# Mutating a minibinder against a RidA family protein

The target was a RidA family protein from Actinomycetes.

Target sequence: MTLPFSTYRRAGNLVFLSGDVGFDKNGELVAGGLAAETTQTLANIDTKLQDLGLGLADVVSLTCYVTDITDKATMDGAYLEAFQGLPLPTRTTIEVSALPAGLSLEITAVAFDTGR

Starting binder sequence: DDVDNLSVEEVETIAKNIAKALEKSTMPDDRRTRRELLAFIKEIRSGKTSLKELREKLAGFMAYLAG

Backbone model:
């Protein structure tokens, strides 16, 4: 009910988003593994940004948390498709021992709001 | 995606989906969250909680998955 964190925070022109994962609007983890999770996670980030008048083009930095770093090329493929035609943010990818619900990926994002 | 437009039935369905996604996890926080979701589903079925409150509680569970 009460969350111990904000879903986003503004600091000047920067917008810091809490992490996002590959659950769809119906509360289901998308099928298709890391590639599908990457696509859905970035779509969820884009949706949160659209609620703020922004989009993926405004993302300046990402941190990607994966449970299997040896599968990074699979993430990269879906990631580059999502950013096709957009400026690429800075990015760090690291392996973690686990994510909630047995997820393969979580992404945190920082966006820059030029309209501020 | 907008929980503010969900019916009681949709809130229950989404809560059940999240509970199922957590079913096989051995992580203590996931197991606790699943127990809370099962209790939340009983609360929905009781009819004693306003739809506004149900939507707010569901949003909290969805944010747990993301944050």
């Amino acid at each position: 009910m009460t969350l111990p964190f904000s879903t986003y925070r503004r600091a000047g022109n920067l917008v810091f988003l809490s992490g996002d994962v590959g659950f769809d609007k119906n509360g289901e983890l998308v099928a298709g593994g890391l590639a599908a999770e990457t696509t859905q996670t970035l779509a969820n980030i884009d949706t949160k940004l659209q609620d703020l008048g922004l989009g993926l083009a405004d993302v300046v930095s990402l941190t990607c948390y994966v449970t299997d770093i040896t599968d990074k090329a699979t993430m990269d493929g879906a990631y580059l498709e999502a950013f096709q035609g957009l400026p690429l943010p800075t990015r760090t990818t690291i392996e973690v021992s686990a994510l909630p619900a047995g997820l393969s990926l979580e992404i945190t994002a920082v966006a820059f709001d030029t309209g501020r | 995606d907008d929980v503010d437009n969900l019916s009681v039935e949709e809130v229950e369905t989404i809560a059940k989906n999240i509970a199922k996604a957590l079913e096989k996890s051995t992580m203590p926080d996931d197991r606790r969250t699943r127990r809370e979701l099962l209790a939340f589903i009983k609360e929905i079925r009781s009819g004693k909680t306003s739809l506004k409150e149900l939507r707010e509680k569901l949003a909290g569970f969805m944010a747990y998955l993301a944050g």

All structures and changes in binding were predicted, not measured.

## Trial 1: G67→P

On the matter of G67→P, predicted binding was essentially unaffected. The binder's terminal glycine had grazed target F5, G19 and E106, whereas proline packed against F5 without evident benefit. The starting design remained the reference, the best design so far and the basis for each new trial.

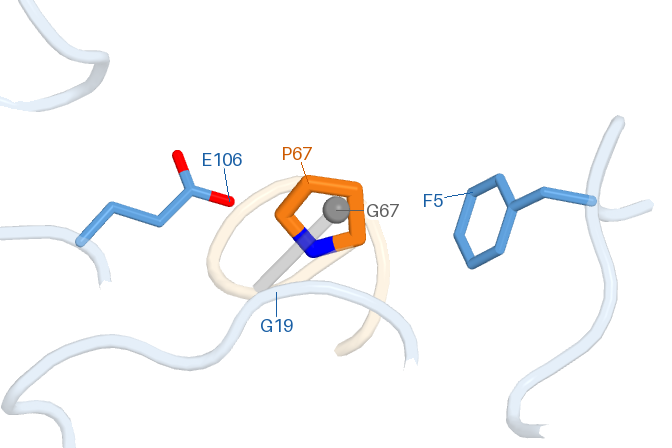
G67→P near target F5, G19 and E106, with the old side chain gray, the new one orange and target residues blue. These views use one predicted model apiece and draw its polar contacts as dashes; the discussion ignores those that don't recur across predictions.

## Trial 2: I14→Y and L22→Y

I14→Y with L22→Y likely left complex formation unaffected. In helix 1, Y14 kept the contact with target N26, adding packing against K25 and a hydrogen bond to its backbone. Y22, like leucine, rested on target A101. Binder Y64 and A66 gained contacts, while binder N17 lost its hydrogen bond to target E28. Neither mutation was kept.

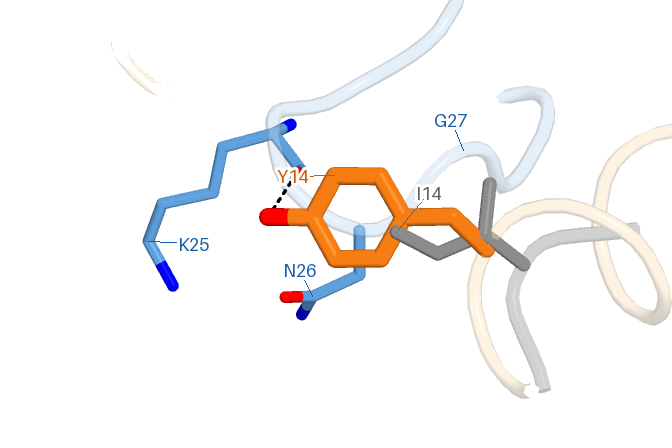
I14→Y beside target K25, N26 and G27.

## Trial 3: N17→Y

With N17→Y, predicted binding came out far weaker than for the reference. This helix 1 asparagine had hydrogen-bonded to the backbone of target N26 and packed against G27 and E28. The variant had no reliable bound structure, suggesting that a bulky ring could not replace the small amide against this loop.

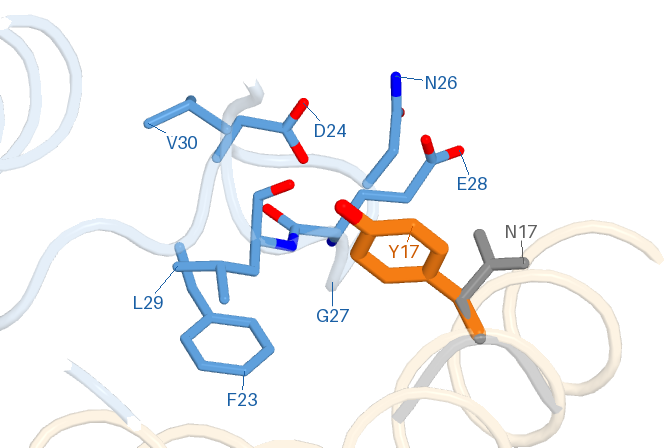
N17→Y laid onto the earlier design's pose, near target F23, N26, G27 and E28.

## Trial 4: L65→E

The binder carrying L65→E greatly underperformed the reference in predicted binding. Leucine in helix 3 had lain against target F23, and the variant could not be placed with confidence. Burying a charge beside that aromatic ring was probably costly.

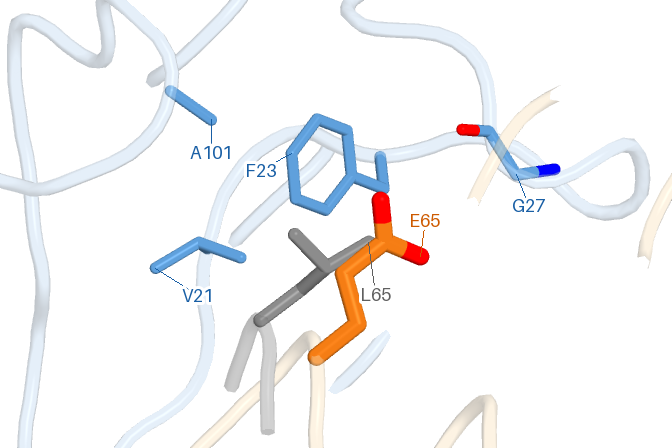
L65→E near target V21, F23, G27 and A101.

## Trial 5: I14→L and G67→N

As for I14→L with G67→N, predicted binding suffered greatly. Binder I14 had rested on target N26, and binder G67 had lightly touched target F5, G19 and E106. No dependable complex emerged, and neither mutation could be singled out.

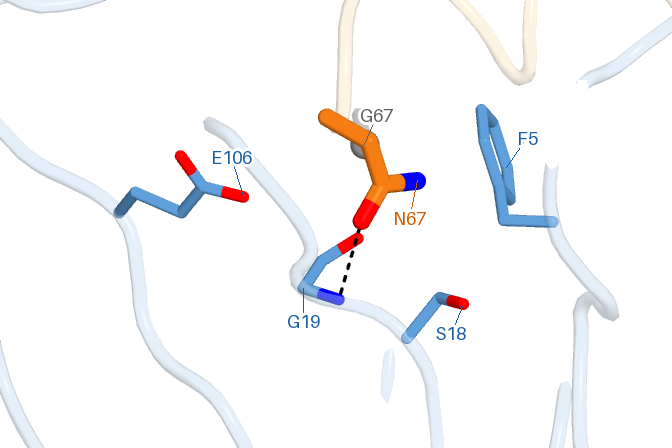
G67→N near target F5, S18, G19 and E106.

## Trial 6: I18→W

I18→W was predicted to favor complex formation. Isoleucine in helix 1 had packed only against target G27, but tryptophan also reached F23, its broad ring plausibly covering more nonpolar surface. In helix 3, A59 gained packing with target L3, and A63 with target P4 and F5, although binder N17 lost its hydrogen bond to target E28. This design became the reference.

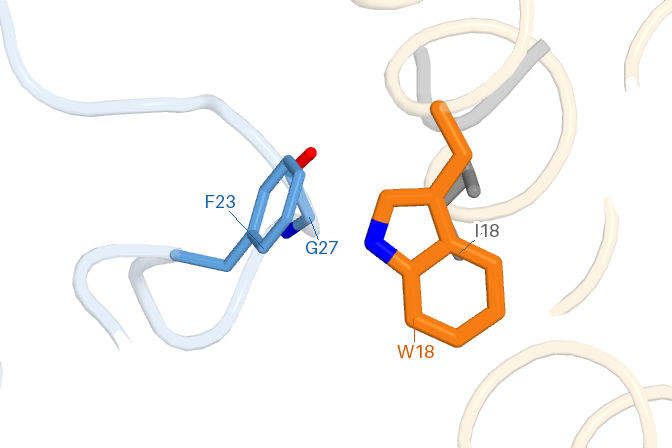
I18→W beside target F23 and G27.

## Trial 7: T13→S and A21→V

With T13→S and A21→V, both in helix 1, computed binding came out far weaker than for the reference. T13 had only brushed target N26, while A21 had sat against target F23. Branched valine may have crowded that contact, but the paired change gave no trustworthy structure to confirm it.

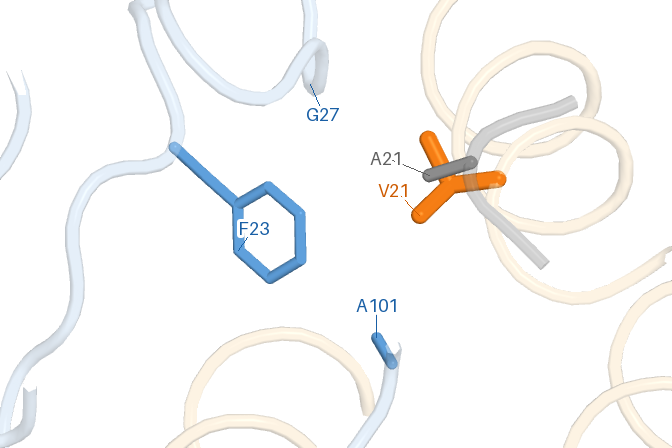
A21→V near target F23, G27 and A101.

## Trial 8: A59→S and L65→Y

The binder carrying A59→S and L65→Y fell far short of the reference in predicted binding. In helix 3, A59 had packed against target L3, and L65 now skimmed target V21, F23, P100, A101 and L103. The variant found no convincing placement. Each mutation brought a hydroxyl to a nonpolar surface, and either could have been responsible.

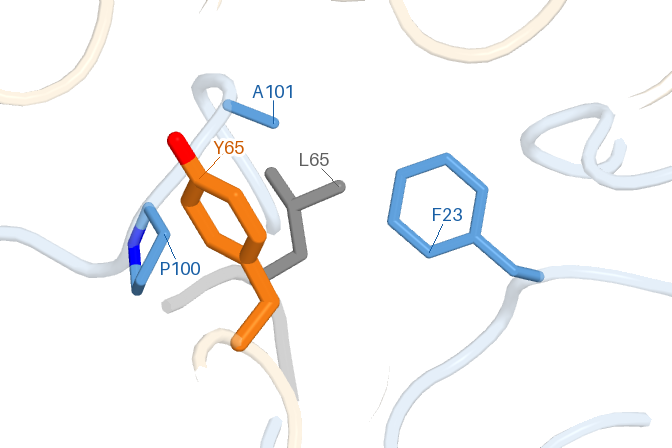
L65→Y near target F23, P100 and A101.

## Trial 9: A59→L and L65→F

In the case of A59→L with L65→F, predicted binding improved. F65 packed against target F23 and A101, where leucine had been loose, while L59 touched target L3 less than alanine had. Binder M62 gained packing with that leucine, and the backbone of binder G67 hydrogen-bonded to target E106. A nonpolar ring seemed to suit position 65, though its effect was not isolated. Both mutations entered the reference.

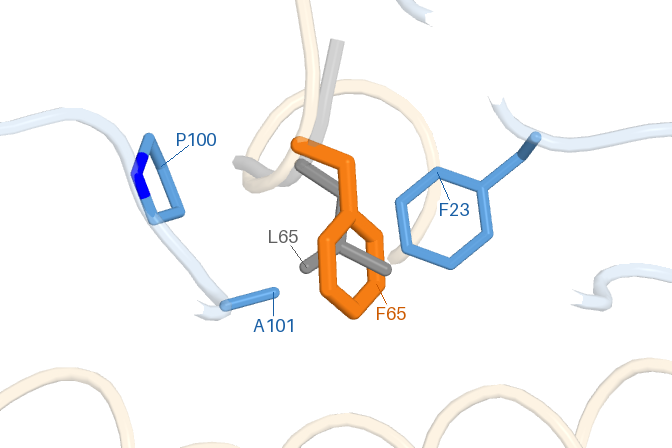
L65→F beside target F23, P100 and A101.

## Trial 10: N17→H and D30→M

N17→H with D30→M was predicted to strongly disfavor complex formation. Both original residues had hydrogen-bonded to the target backbone, N17 at target N26 and D30, in helix 2, at target A101. D30 had also packed against target P100. Losing either anchor might explain why no reliable complex was found.

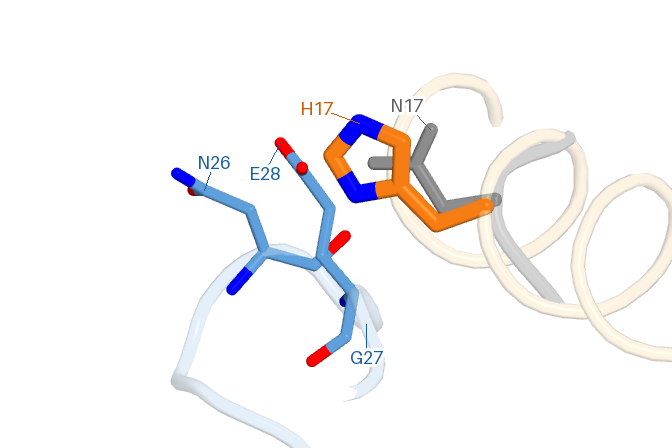
N17→H laid onto the earlier design's pose, near target N26, G27 and E28.

## Trial 11: E56→S

With E56→S, predicted binding came out about equal to the reference. The helix 3 glutamate had grazed target M1, and serine hydrogen-bonded to that residue's backbone. A bond to a potentially mobile chain end may be worth little. The mutation was not kept.

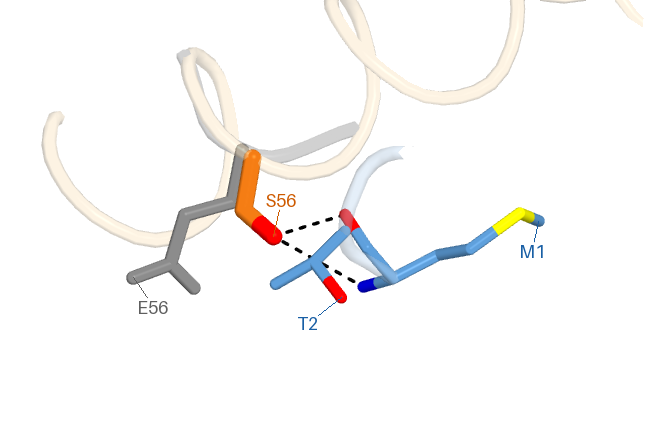
E56→S beside target M1 and T2.

## Trial 12: D1→S and A63→G

The binder carrying D1→S and A63→G outperformed the reference in predicted binding. At the binder's N-terminus, aspartate had lacked a steady contact, and serine brushed target D51. In helix 3, glycine traded alanine's packing against target P4 and F5 for light contact with L3 and F5, while binder A66 gained packing with target D20. Less charge repulsion or a closer fit could have helped. Both mutations were carried forward.

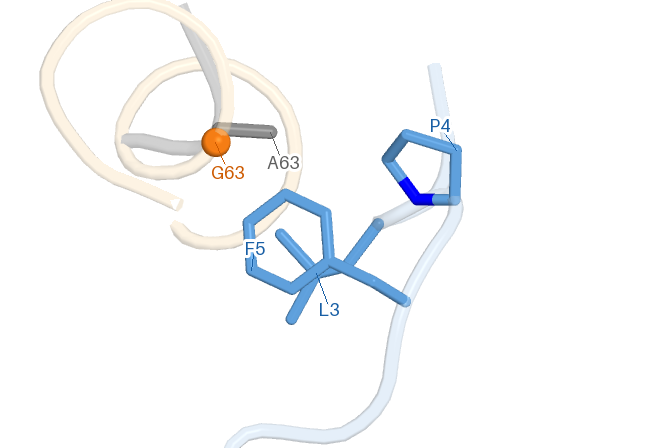
A63→G near target L3, P4 and F5.

## Trial 13: A66→M and G67→Y

On the matter of A66→M with G67→Y, modelled binding suffered greatly. In the binder's tail, alanine's packing against target D20 and V21 gave way to scattered, glancing methionine contacts. Y67 kept the backbone hydrogen bond to target E106 and added packing with P100 and E106. Together, the larger residues may have unseated position 66.

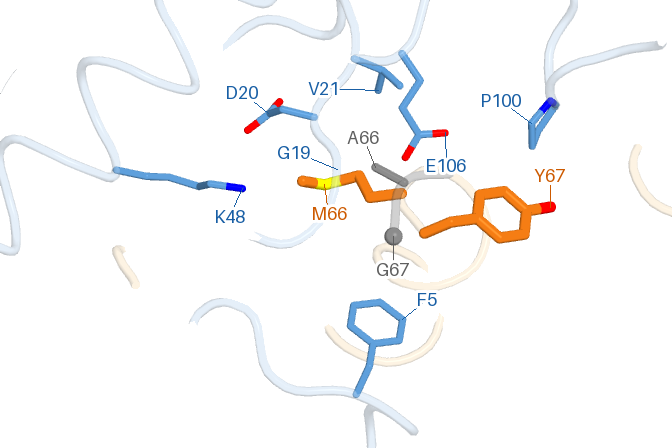
A66→M and G67→Y among target F5, D20, V21, K48, P100 and E106.

## Trial 14: N17→Y and E56→I

N17→Y with E56→I likely disfavored complex formation, by a large computed margin. Binder N17 had gripped the target's N26 to E28 loop, whereas binder E56 had scarcely reached target M1. The variant could not be placed reliably. Since N17→Y alone had done the same in trial 3, it probably sufficed here.

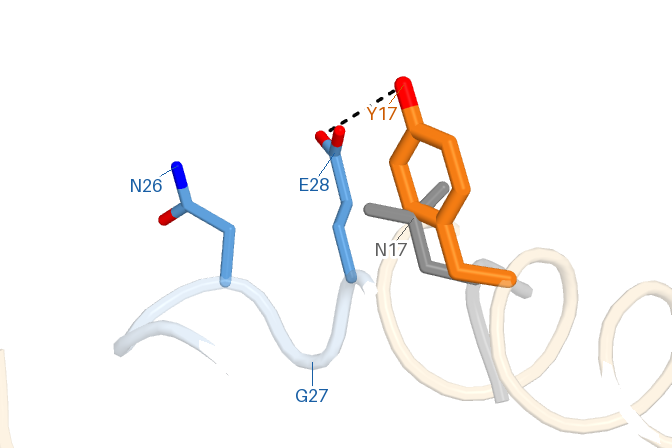
N17→Y near target N26, G27 and E28.

## Trial 15: E23→K

With E23→K, predicted binding came out level with the reference, which was retained. Neither side chain at this helix 1 position steadily contacted the target, which probably explains why the charge reversal was tolerated.

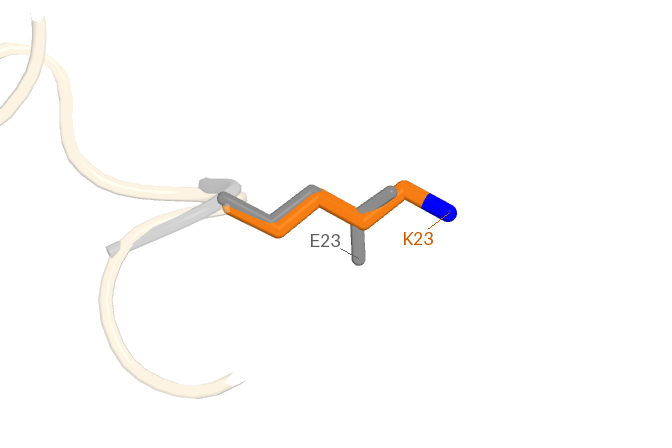
E23→K, with no target residue close enough to draw.

## Trial 16: N17→R and G60→V

The binder carrying N17→R and G60→V greatly underperformed the reference in predicted binding. Arginine preserved asparagine's contacts and added a salt bridge to target E28. In helix 3, valine packed against target M1 and T2, where glycine had only skimmed M1 to L3. These apparent gains did not explain the loss.

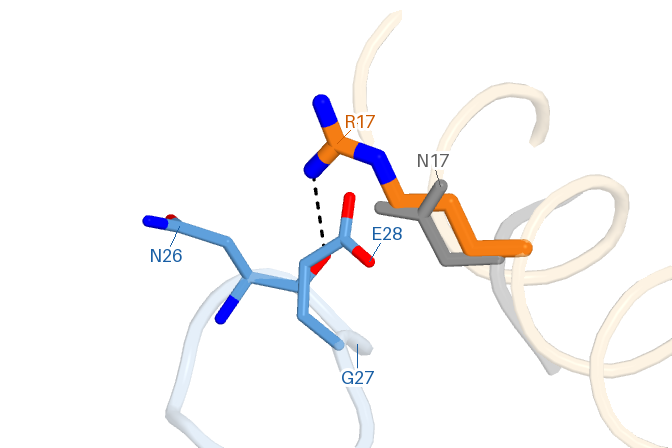
N17→R beside target N26, G27 and E28.

## Trial 17: A21→F and G63→V

As for A21→F with G63→V, predicted binding suffered severely. F21 reached beyond target F23 to L29, A101 and L103, and V63 firmed up contact with target L3 and F5. Binder W18 gained a hydrogen bond to the backbone of target G27, while binder N17 lost its packing there. The added bulk may have shifted the helices, but the contacts left the cause unclear.

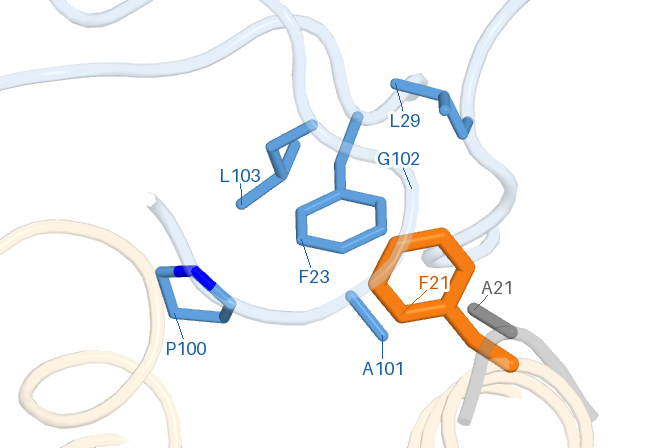
A21→F among target F23, L29, A101 and L103.

## Trial 18: A66→L

A66→L was predicted to disfavor complex formation. Leucine in the binder's tail met target D20 and V21, just as alanine had. It gained no new partner, and its nonpolar bulk may have fitted poorly beside the charged aspartate.

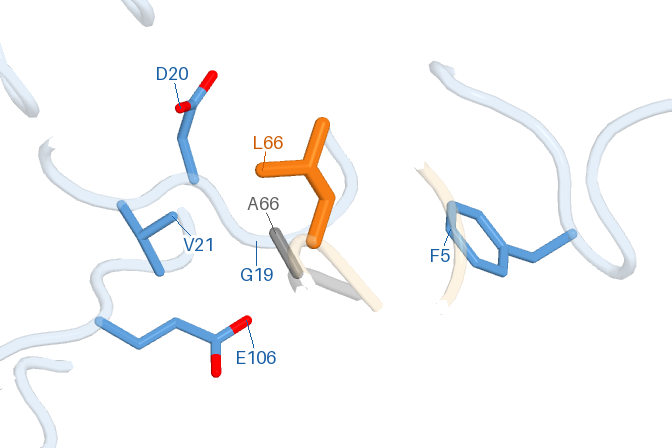
A66→L near target F5, G19, D20, V21 and E106.

## Trial 19: K24→N

With K24→N, predicted binding came out about equal to the reference. Neither residue, in the loop after binder helix 1, made lasting contact with the target. The mutation was not kept.

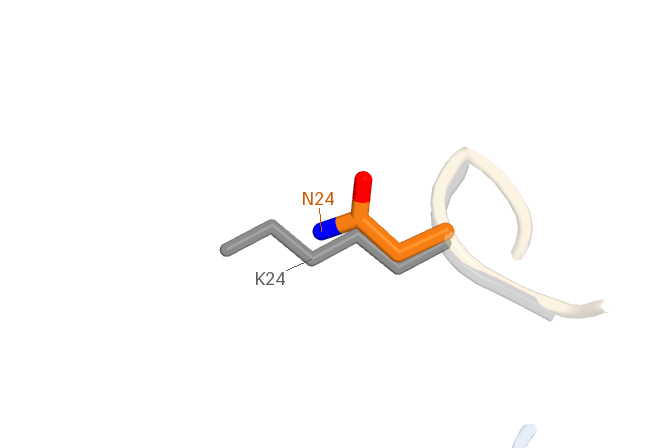
K24→N, with no target residue close enough to draw.

## The final design and what the target favors

The best design came from trial 12 and carried D1→S, I18→W, A59→L, A63→G and L65→F. Its predicted binding was far better than that of the starting design, and its interface was modelled with confidence.

Final sequence: SDVDNLSVEEVETIAKNWAKALEKSTMPDDRRTRRELLAFIKEIRSGKTSLKELREKLLGFMGYFAG

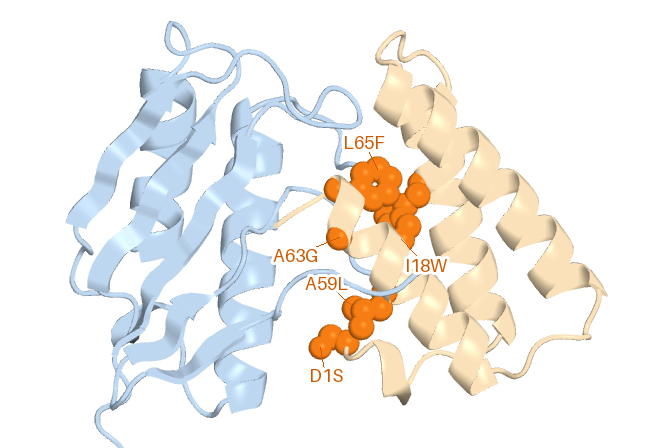
The final complex, with the target pale blue, the binder pale orange and the mutated side chains as orange spheres.

The predictions favored aromatic side chains around target F23: tryptophan at binder position 18, the only mutation to help on its own, and phenylalanine at 65, introduced with leucine at 59. Binder L59, F61 and M62 covered the target's nonpolar M1 and L3, while binder L22, M27 and Y64 lined its A98 to A101 loop.

They also favored keeping the polar anchors. Binder N17 hydrogen-bonded to the target backbone, and every variant replacing it fared far worse. Binder D30 made a similar bond, though it was never tested alone, and the backbone of binder G67 held target E106.

Elsewhere, the predictions favored small residues: alanine at binder position 66 and, on evidence from paired mutations only, alanine at 21 and glycine at 60 and 63. They argued against a negative charge at 65, possibly against a hydroxyl there, and against enlarging the small residues merely to gain contacts.